At the heart of this site stood a histidine, projecting from a helix and touched by all three binding loops of the starting nanobody. It belonged to our target, a PadR family transcriptional regulator from Actinomycetota.

The target sequence: MVTPQMLKGVLPIVVLWSLADEDAYGYAILRKLRDAGFGGVGDASVYGTLQRHHDAGFVTSYLGDGGQGPARRYYTLTPSGRLALEHARHDWHALVRAVSAVVPAAEGQIA

The starting nanobody: QVQLAESGGGLVQAGGSLRLSCAASGRPDSISIMGWFRQAPGKERDFVAGIYLPSGTTYYADSVKGRFTITRDNYKNTLYLQMDSLKPEDTAVYYCKGTSTNLFSGKYESVWGQGTLVTVSS

Folding the sequences together gives this model.
Amino acid sequence: MVTPQMLKGVLPIVVLWSLADEDAYGYAILRKLRDAGFGGVGDASVYGTLQRHHDAGFVTSYLGDGGQGPARRYYTLTPSGRLALEHARHDWHALVRAVSAVVPAAEGQIA
Amino acid sequence: QVQLAESGGGLVQAGGSLRLSCAASGRPDSISIMGWFRQAPGKERDFVAGIYLPSGTTYYADSVKGRFTITRDNYKNTLYLQMDSLKPEDTAVYYCKGTSTNLFSGKYESVWGQGTLVTVSS
Repeated sequence: MVTPQMLKGVLPIVVLWSLADEDAYGYAILRKLRDAGFGGVGDASVYGTLQRHHDAGFVTSYLGDGGQGPARRYYTLTPSGRLALEHARHDWHALVRAVSAVVPAAEGQIA
Repeated sequence: QVQLAESGGGLVQAGGSLRLSCAASGRPDSISIMGWFRQAPGKERDFVAGIYLPSGTTYYADSVKGRFTITRDNYKNTLYLQMDSLKPEDTAVYYCKGTSTNLFSGKYESVWGQGTLVTVSS
């Protein structure tokens, strides 16, 4: 399970990418992240991250049709936000590459 | 530290063309996302076109698709906006924006140019 300390560094990336295919309301984003293995993620963390993306111009929101219930606040990527998806993907893979250069795959070491 | 300077604005007849330039100076290598925005009188600043510099991926506002082209000269750290088939509704002050961010820290820094006026007469 991803710990809160591990999550802190990647939450901006995974929240942004959770909106890549379709708009979503905050609880849907939270559920999507938990289903992916971020079981330690909480409401405050997701909404705080959405606010920071909004302030950066990557995300905006609107009130959507709630059907029989109250309207829900949907979040959507701005065009700048879609460019930030590419930045986030690039940074993630750069980090993975750097870590893998230092922390090799678990294999039978020849003593 | 990064400074952006737009140029190329002016008065043009409907159907005409202009090319805007945005020269980046200071520490431009920290900028990974660049774009053009515009603000018409009495309106909010709207997105026009943007590019993710490492991959060259571009996005355009629907109102300018097929008419405007964003490109970048990597050697000169200059962003261009080729504007063709201009319409009176394209009249606005056009701003260049550069974004530097560390997504792992959640810190986002943006820089704007001073703007360049484009007037399209009917």

Every structure and binding effect I describe was computed, and none was measured. Numbering runs sequentially along each chain, without an antibody scheme. That histidine was the target's H87, in a helical stretch running from P79 to L95. Mutations were always made in the binder, and each candidate was compared with the parent sequence, meaning the best design up to then.

## Candidate 1: T57V + Y59W

The predicted verdict on T57V + Y59W was unchanged binding. In CDR2, valine lay against the target's E86 as threonine had. Tryptophan kept tyrosine's contacts with the target's R82 and L83 and reached P79, while the binder's Y52 gained a hydrogen bond to the target's H90. These additions brought no net benefit, and the parent sequence stayed.

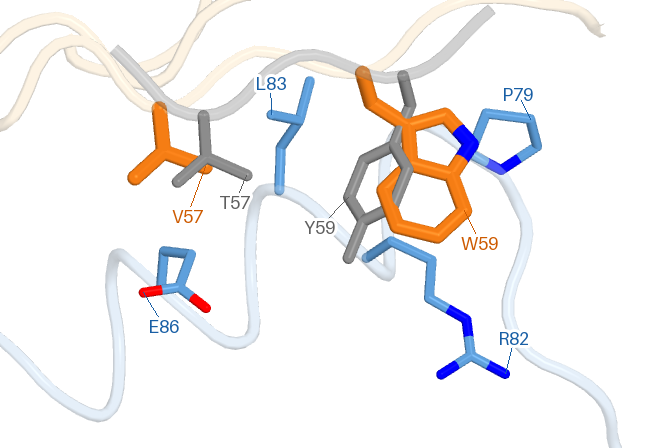
T57V + Y59W is shown near target P79, R82, L83 and E86, with old side chains gray, new ones orange and target residues blue. The close-ups each come from a single predicted structure, whose polar contacts are dashed; the text follows the consensus of the predictions, so the two can differ.

## Candidate 2: T99Y

Our model estimated that T99Y boosted binding. This CDR3 threonine had only grazed the target's F58. Tyrosine settled against F58 and S80 and hydrogen-bonded to S80, although the binder's L103 lost touch with H87. A long aromatic side chain with a polar tip apparently bridged a gap that threonine could not. T99Y entered the parent sequence.

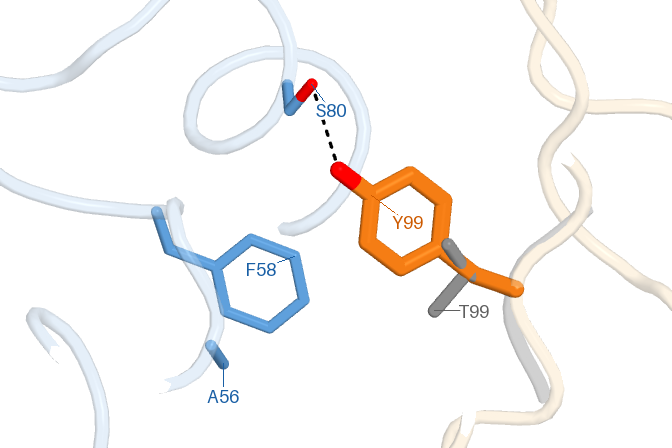
T99Y is shown with target A56, F58 and S80.

## Candidate 3: S32D

Next came S32D, and predicted binding was unaffected by it. The CDR1 serine had hydrogen-bonded to the target's H87, whereas aspartate simply rested against it. The exchange seemed roughly even, and serine stayed.

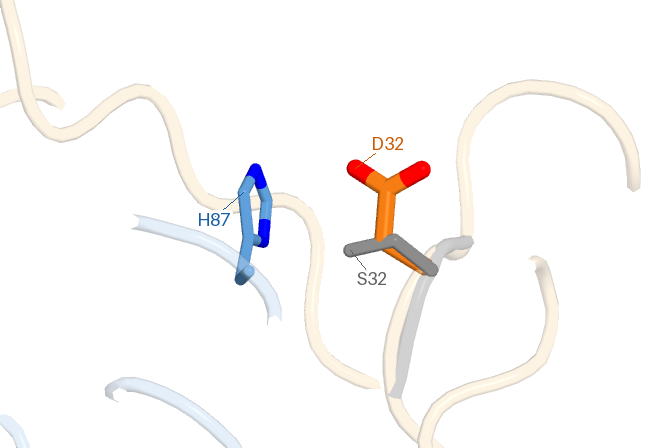
S32D is shown beside target H87.

## Candidate 4: I33W

If I had to sum up the prediction for I33W, it would be much worse. Isoleucine in CDR1 had nestled against the target's L83 and A84. With tryptophan, the binder could not be placed reliably, perhaps because the large ring had no room against the helix. It was discarded.

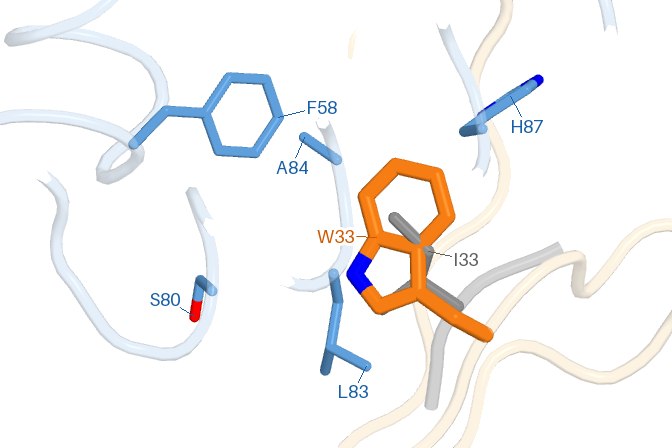
I33W is shown with target F58, S80, L83, A84 and H87.

## Candidate 5: I33V

The computed verdict on I33V was sharply reduced binding. Valine is just one carbon smaller than isoleucine, yet again no trustworthy arrangement emerged. With both larger and smaller residues faring badly, I inferred that the target's L83 and A84 called for a close hydrophobic fit. Isoleucine remained.

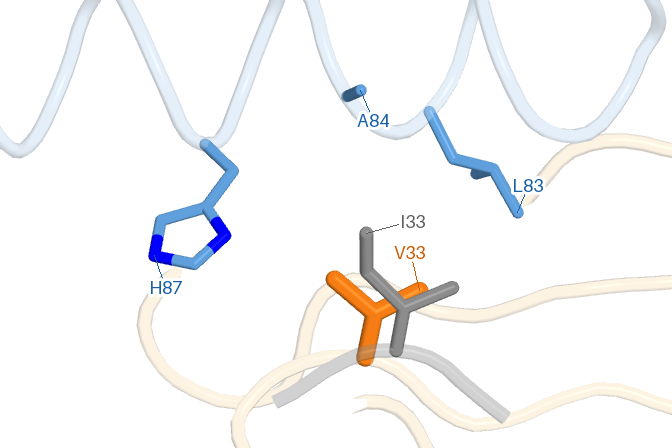
I33V is shown with target L83, A84 and H87.

## Candidate 6: Y99K

Our model estimated that Y99K greatly diminished binding. Tyrosine's ring had met the target's F58, and its hydroxyl could bond to S80; with lysine, the binder's placement became uncertain. A flexible, charged chain was probably a poor substitute beside an aromatic surface. Tyrosine was kept.

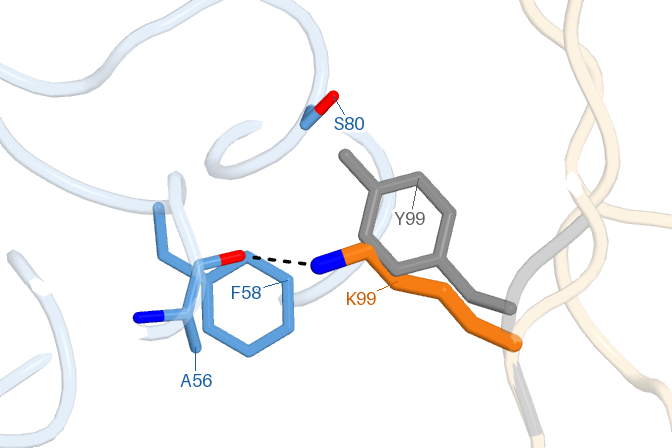
Y99K is shown with target A56, F58 and S80.

## Candidate 7: F104R

Then we came to F104R, which weakened predicted binding. The CDR3 phenylalanine had lain among the target's I13, D91, W92 and L95. Arginine held no lasting contact, even with the acidic D91 available. This mostly hydrophobic patch seemed to prefer a nonpolar partner, and the mutation was dropped.

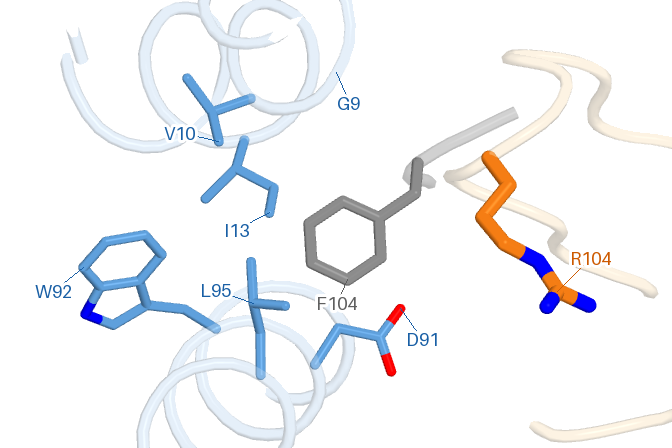
F104R is shown with target G9, V10, I13, D91, W92 and L95.

## Candidate 8: Y108K

In brief, the prediction for Y108K was far worse. This CDR3 tyrosine had covered the target's R52, H53, A56 and F58 and hydrogen-bonded to H53. Lysine left the complex without a dependable structure. Losing the ring and bringing positive charge near R52 may both have hurt, and the parent sequence stood.

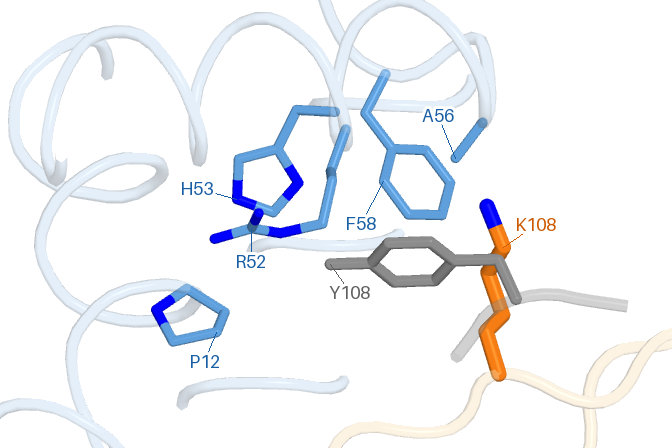
Y108K is shown with target P12, R52, H53, A56 and F58.

## Candidate 9: Y52D

The modelled verdict on Y52D was essentially unchanged binding. The CDR2 tyrosine had spanned the target's E86, H87 and H90, with a hydrogen bond to H90. Aspartate touched only H87 and hydrogen-bonded to it. The binder's S32, I33 and P54 also closed against H87, though S32 lost its hydrogen bond. The rearrangement may have offset the missing ring, but it was not carried forward.

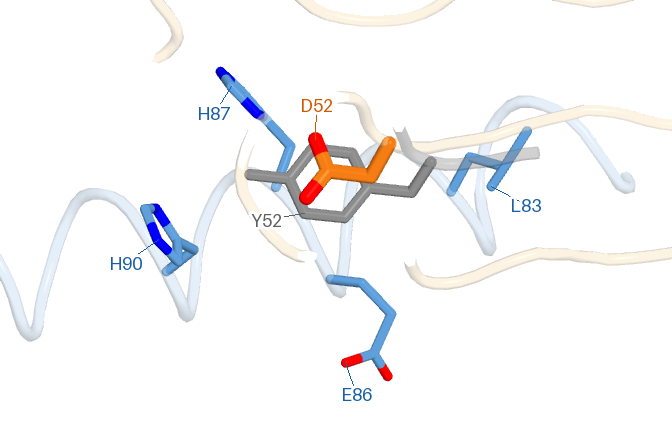
Y52D is shown with target L83, E86, H87 and H90.

## Candidate 10: Y99D

Our model estimated that Y99D diminished binding. Aspartate kept neither of tyrosine's target partners, F58 and S80, and found no stable replacement. Threonine, lysine and aspartate had now all trailed tyrosine, suggesting that this position benefited from both reach and a ring. Tyrosine stayed.

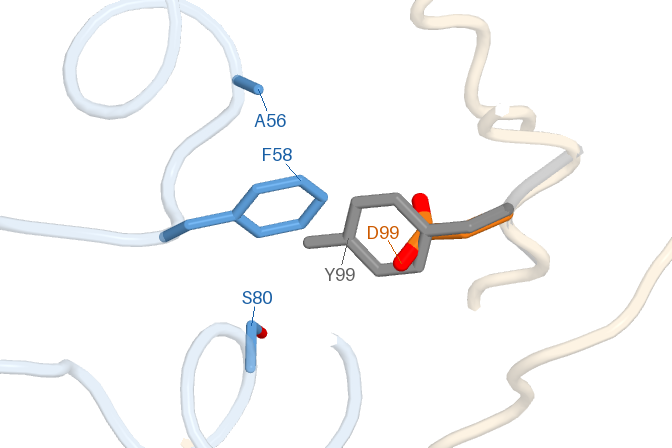
Y99D is shown with target A56, F58 and S80.

## Candidate 11: Y59I

Next came Y59I, and predicted binding was enhanced by it. Isoleucine touched the same target residues as tyrosine, R82 and L83, so the contacts did not explain the gain. Possibly a compact hydrophobic group sat better against leucine and the arginine's carbon chain. Y59I joined T99Y in the parent sequence.

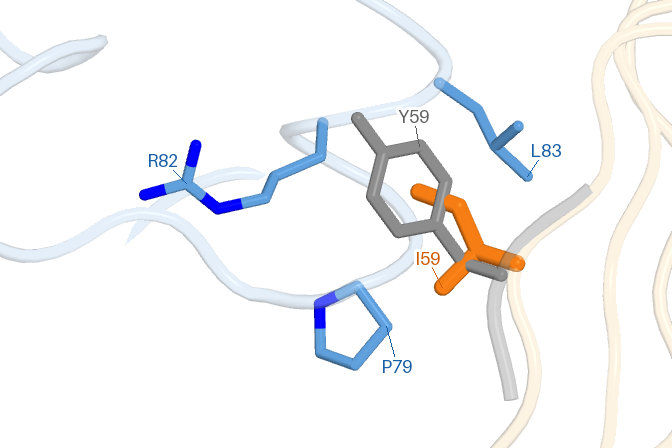
Y59I is shown with target P79, R82 and L83.

## Candidate 12: Y52L + Y108L

My one word for the prediction on Y52L + Y108L would be worse. L52 kept the target's E86 and H87 but lost H90 and its hydrogen bond. L108 retained the target's R52, H53 and A56 and added F58, but could not hydrogen-bond to H53. The missing hydroxyls were a plausible cost, though neither mutation could be blamed alone. Both were dropped.

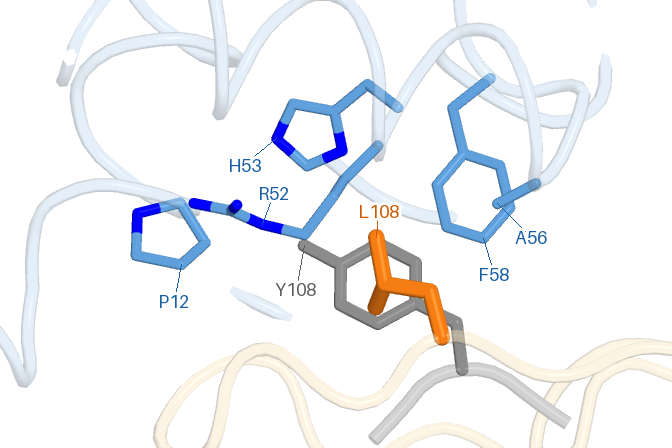
Y108L is shown with target P12, R52, H53, A56 and F58.

## Candidate 13: I59S + F104L

The predicted verdict on I59S + F104L was reduced binding. Serine kept the target's L83 but lost R82, while leucine kept I13, D91 and L95 but lost G9 and W92. Elsewhere, the binder gained contacts with P12 and H87 and lost others with E86 and A88. Both smaller side chains covered less surface, which probably mattered, but their effects could not be separated. Neither was kept.

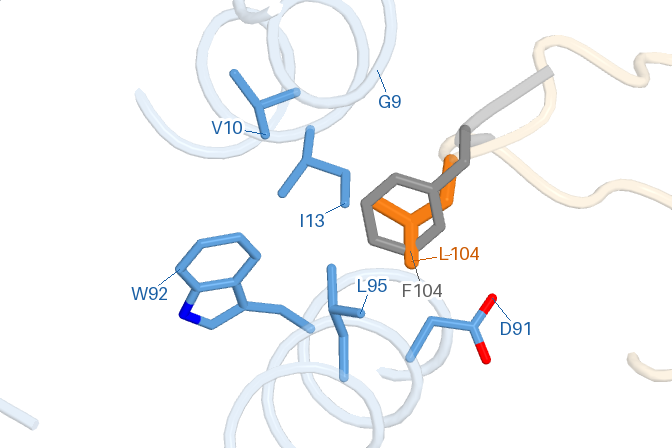
F104L is shown with target G9, V10, I13, D91, W92 and L95.

## Candidate 14: S32I + Y108W

Our model estimated that S32I + Y108W weakened binding. Isoleucine touched the target's H87 without serine's hydrogen bond. Tryptophan kept A56 and reached F58 and H87, but left R52 and H53, giving up the bond to H53. The binder's Y52 and Y99 also lost their hydrogen bonds to H90 and S80. Extra bulk seemed a poor trade for these polar links, whichever mutation was responsible, and the parent sequence stayed.

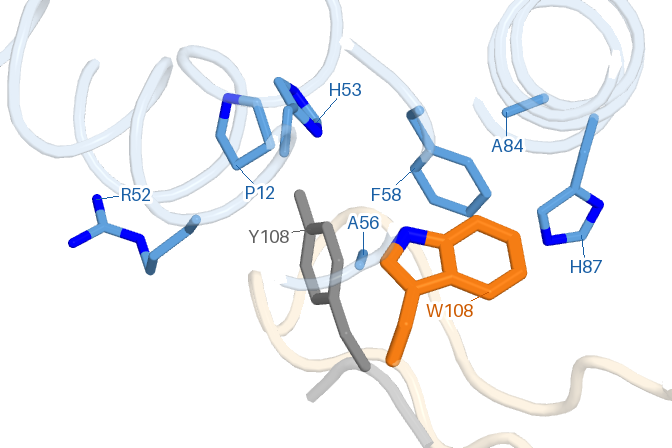
Y108W is shown with target P12, R52, H53, A56, F58, A84 and H87.

## Candidate 15: S32D + L103F

Then we came to S32D + L103F, which strengthened predicted binding. In CDR3, phenylalanine kept leucine's contacts with the target's I13, H87 and A88 and extended to P12, H53 and F58. Aspartate leaned on H87 while preserving serine's hydrogen bond, and the binder's Y52 and T101 backbone also bonded to H87.

S32D had been neutral in an earlier parent sequence, so I suspected the ring's fuller fit in this hydrophobic and aromatic hollow. However, L103F was never tried alone, and the two may have cooperated. Both were carried forward.

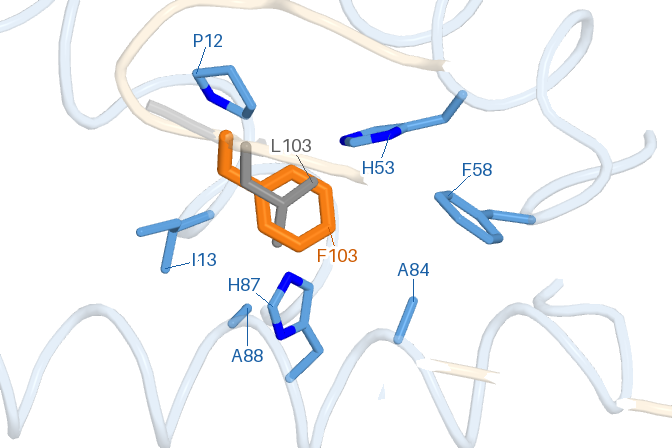
L103F is shown with target P12, I13, H53, F58, A84, H87 and A88.

## Candidate 16: T101V

If I had to sum up the prediction for T101V in a word, it would be neutral. Like threonine, this CDR3 valine touched the target's F58 and H87 and bonded to H87 through its backbone, so the hydroxyl seemed dispensable. The binder's Y52 lost its bond to H90 without evident cost. Threonine remained.

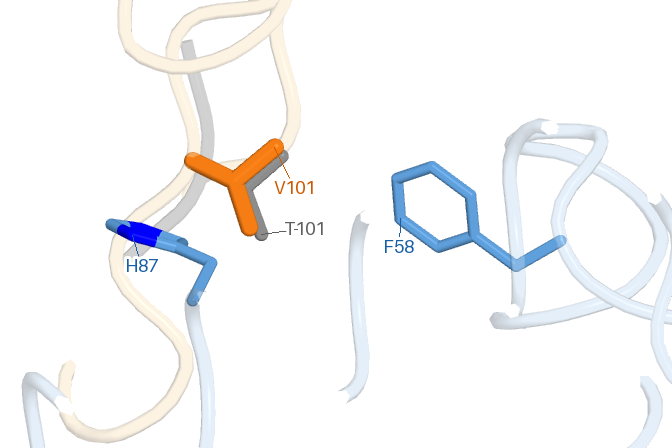
T101V is shown with target F58 and H87.

## Candidate 17: P54A

The computed verdict on P54A was unchanged binding. The CDR2 proline had only brushed the target's H90, and alanine made no persistent contact. Although the binder's Y52 lost its bond to H87, this position appeared peripheral. Proline stayed.

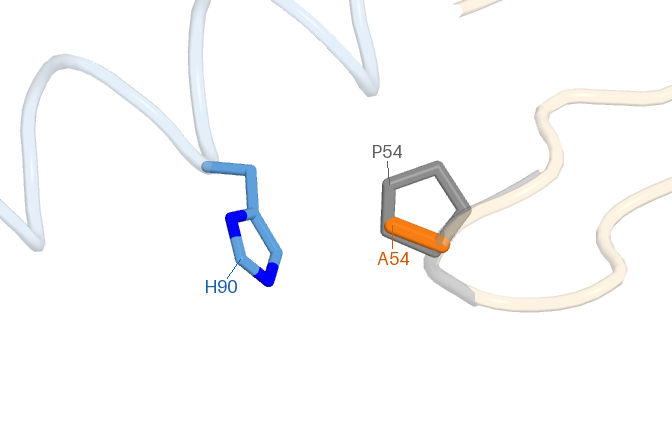
P54A is shown near target H90.

## Candidate 18: S105A

Our model estimated that S105A did not change binding. Neither serine nor alanine at this CDR3 position consistently touched the target, so there was probably little to gain or lose. It was not adopted.

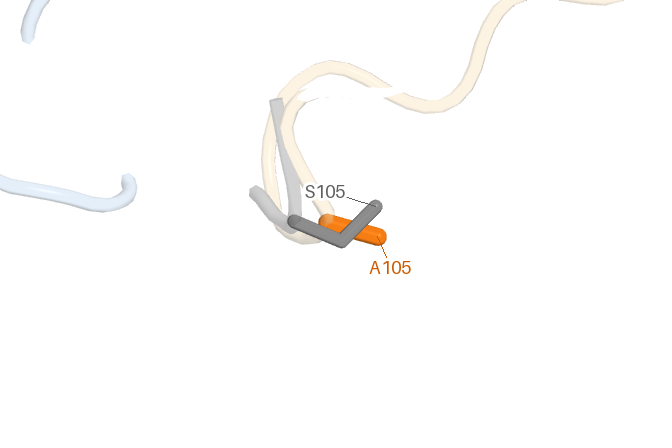
S105A is shown with no target residue close enough to draw.

## What the predictions favored

The best design was candidate 15, carrying S32D + Y59I + T99Y + L103F. It was predicted to bind far better than the start, with a confidently modelled interface.

Its sequence: QVQLAESGGGLVQAGGSLRLSCAASGRPDSIDIMGWFRQAPGKERDFVAGIYLPSGTTIYADSVKGRFTITRDNYKNTLYLQMDSLKPEDTAVYYCKGYSTNFFSGKYESVWGQGTLVTVSS

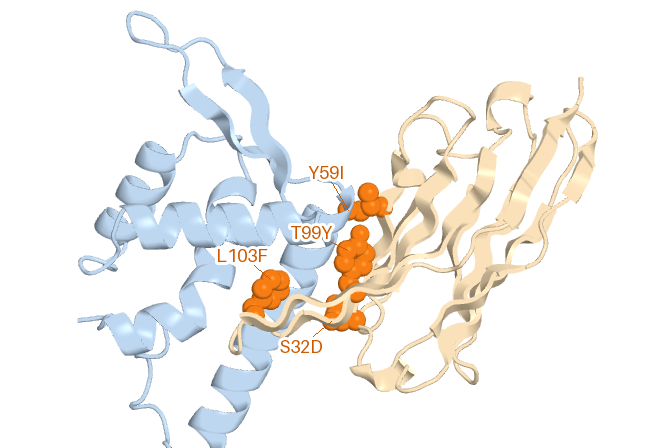
The final complex is shown with the target pale blue, the binder pale orange and side chains that differ from the start as orange spheres.

The predictions favored an aromatic CDR3. Binder Y99 met the target's F58 and S80, F103 lay between I13, F58 and H87, F104 covered the patch around W92 and L95, and Y108 hydrogen-bonded to H53. Along the helix, they favored isoleucine at binder positions 33 and 59, facing L83 and its neighbors. Around the target's H87, they favored hydrogen-bond partners, supplied by D32, Y52 and the backbone at 101. Binder positions 54, 101 and 105 tolerated small changes, and 52 accepted aspartate.

They argued against resizing I33, putting charge at binder positions 99, 104 or 108 and, less certainly because those mutations came in pairs, shrinking 59 and 104 or replacing the tyrosines at 52 and 108 with side chains lacking a hydroxyl. In these models, the target wanted closely fitted nonpolar surfaces, with hydrogen bonds to its histidines and S80.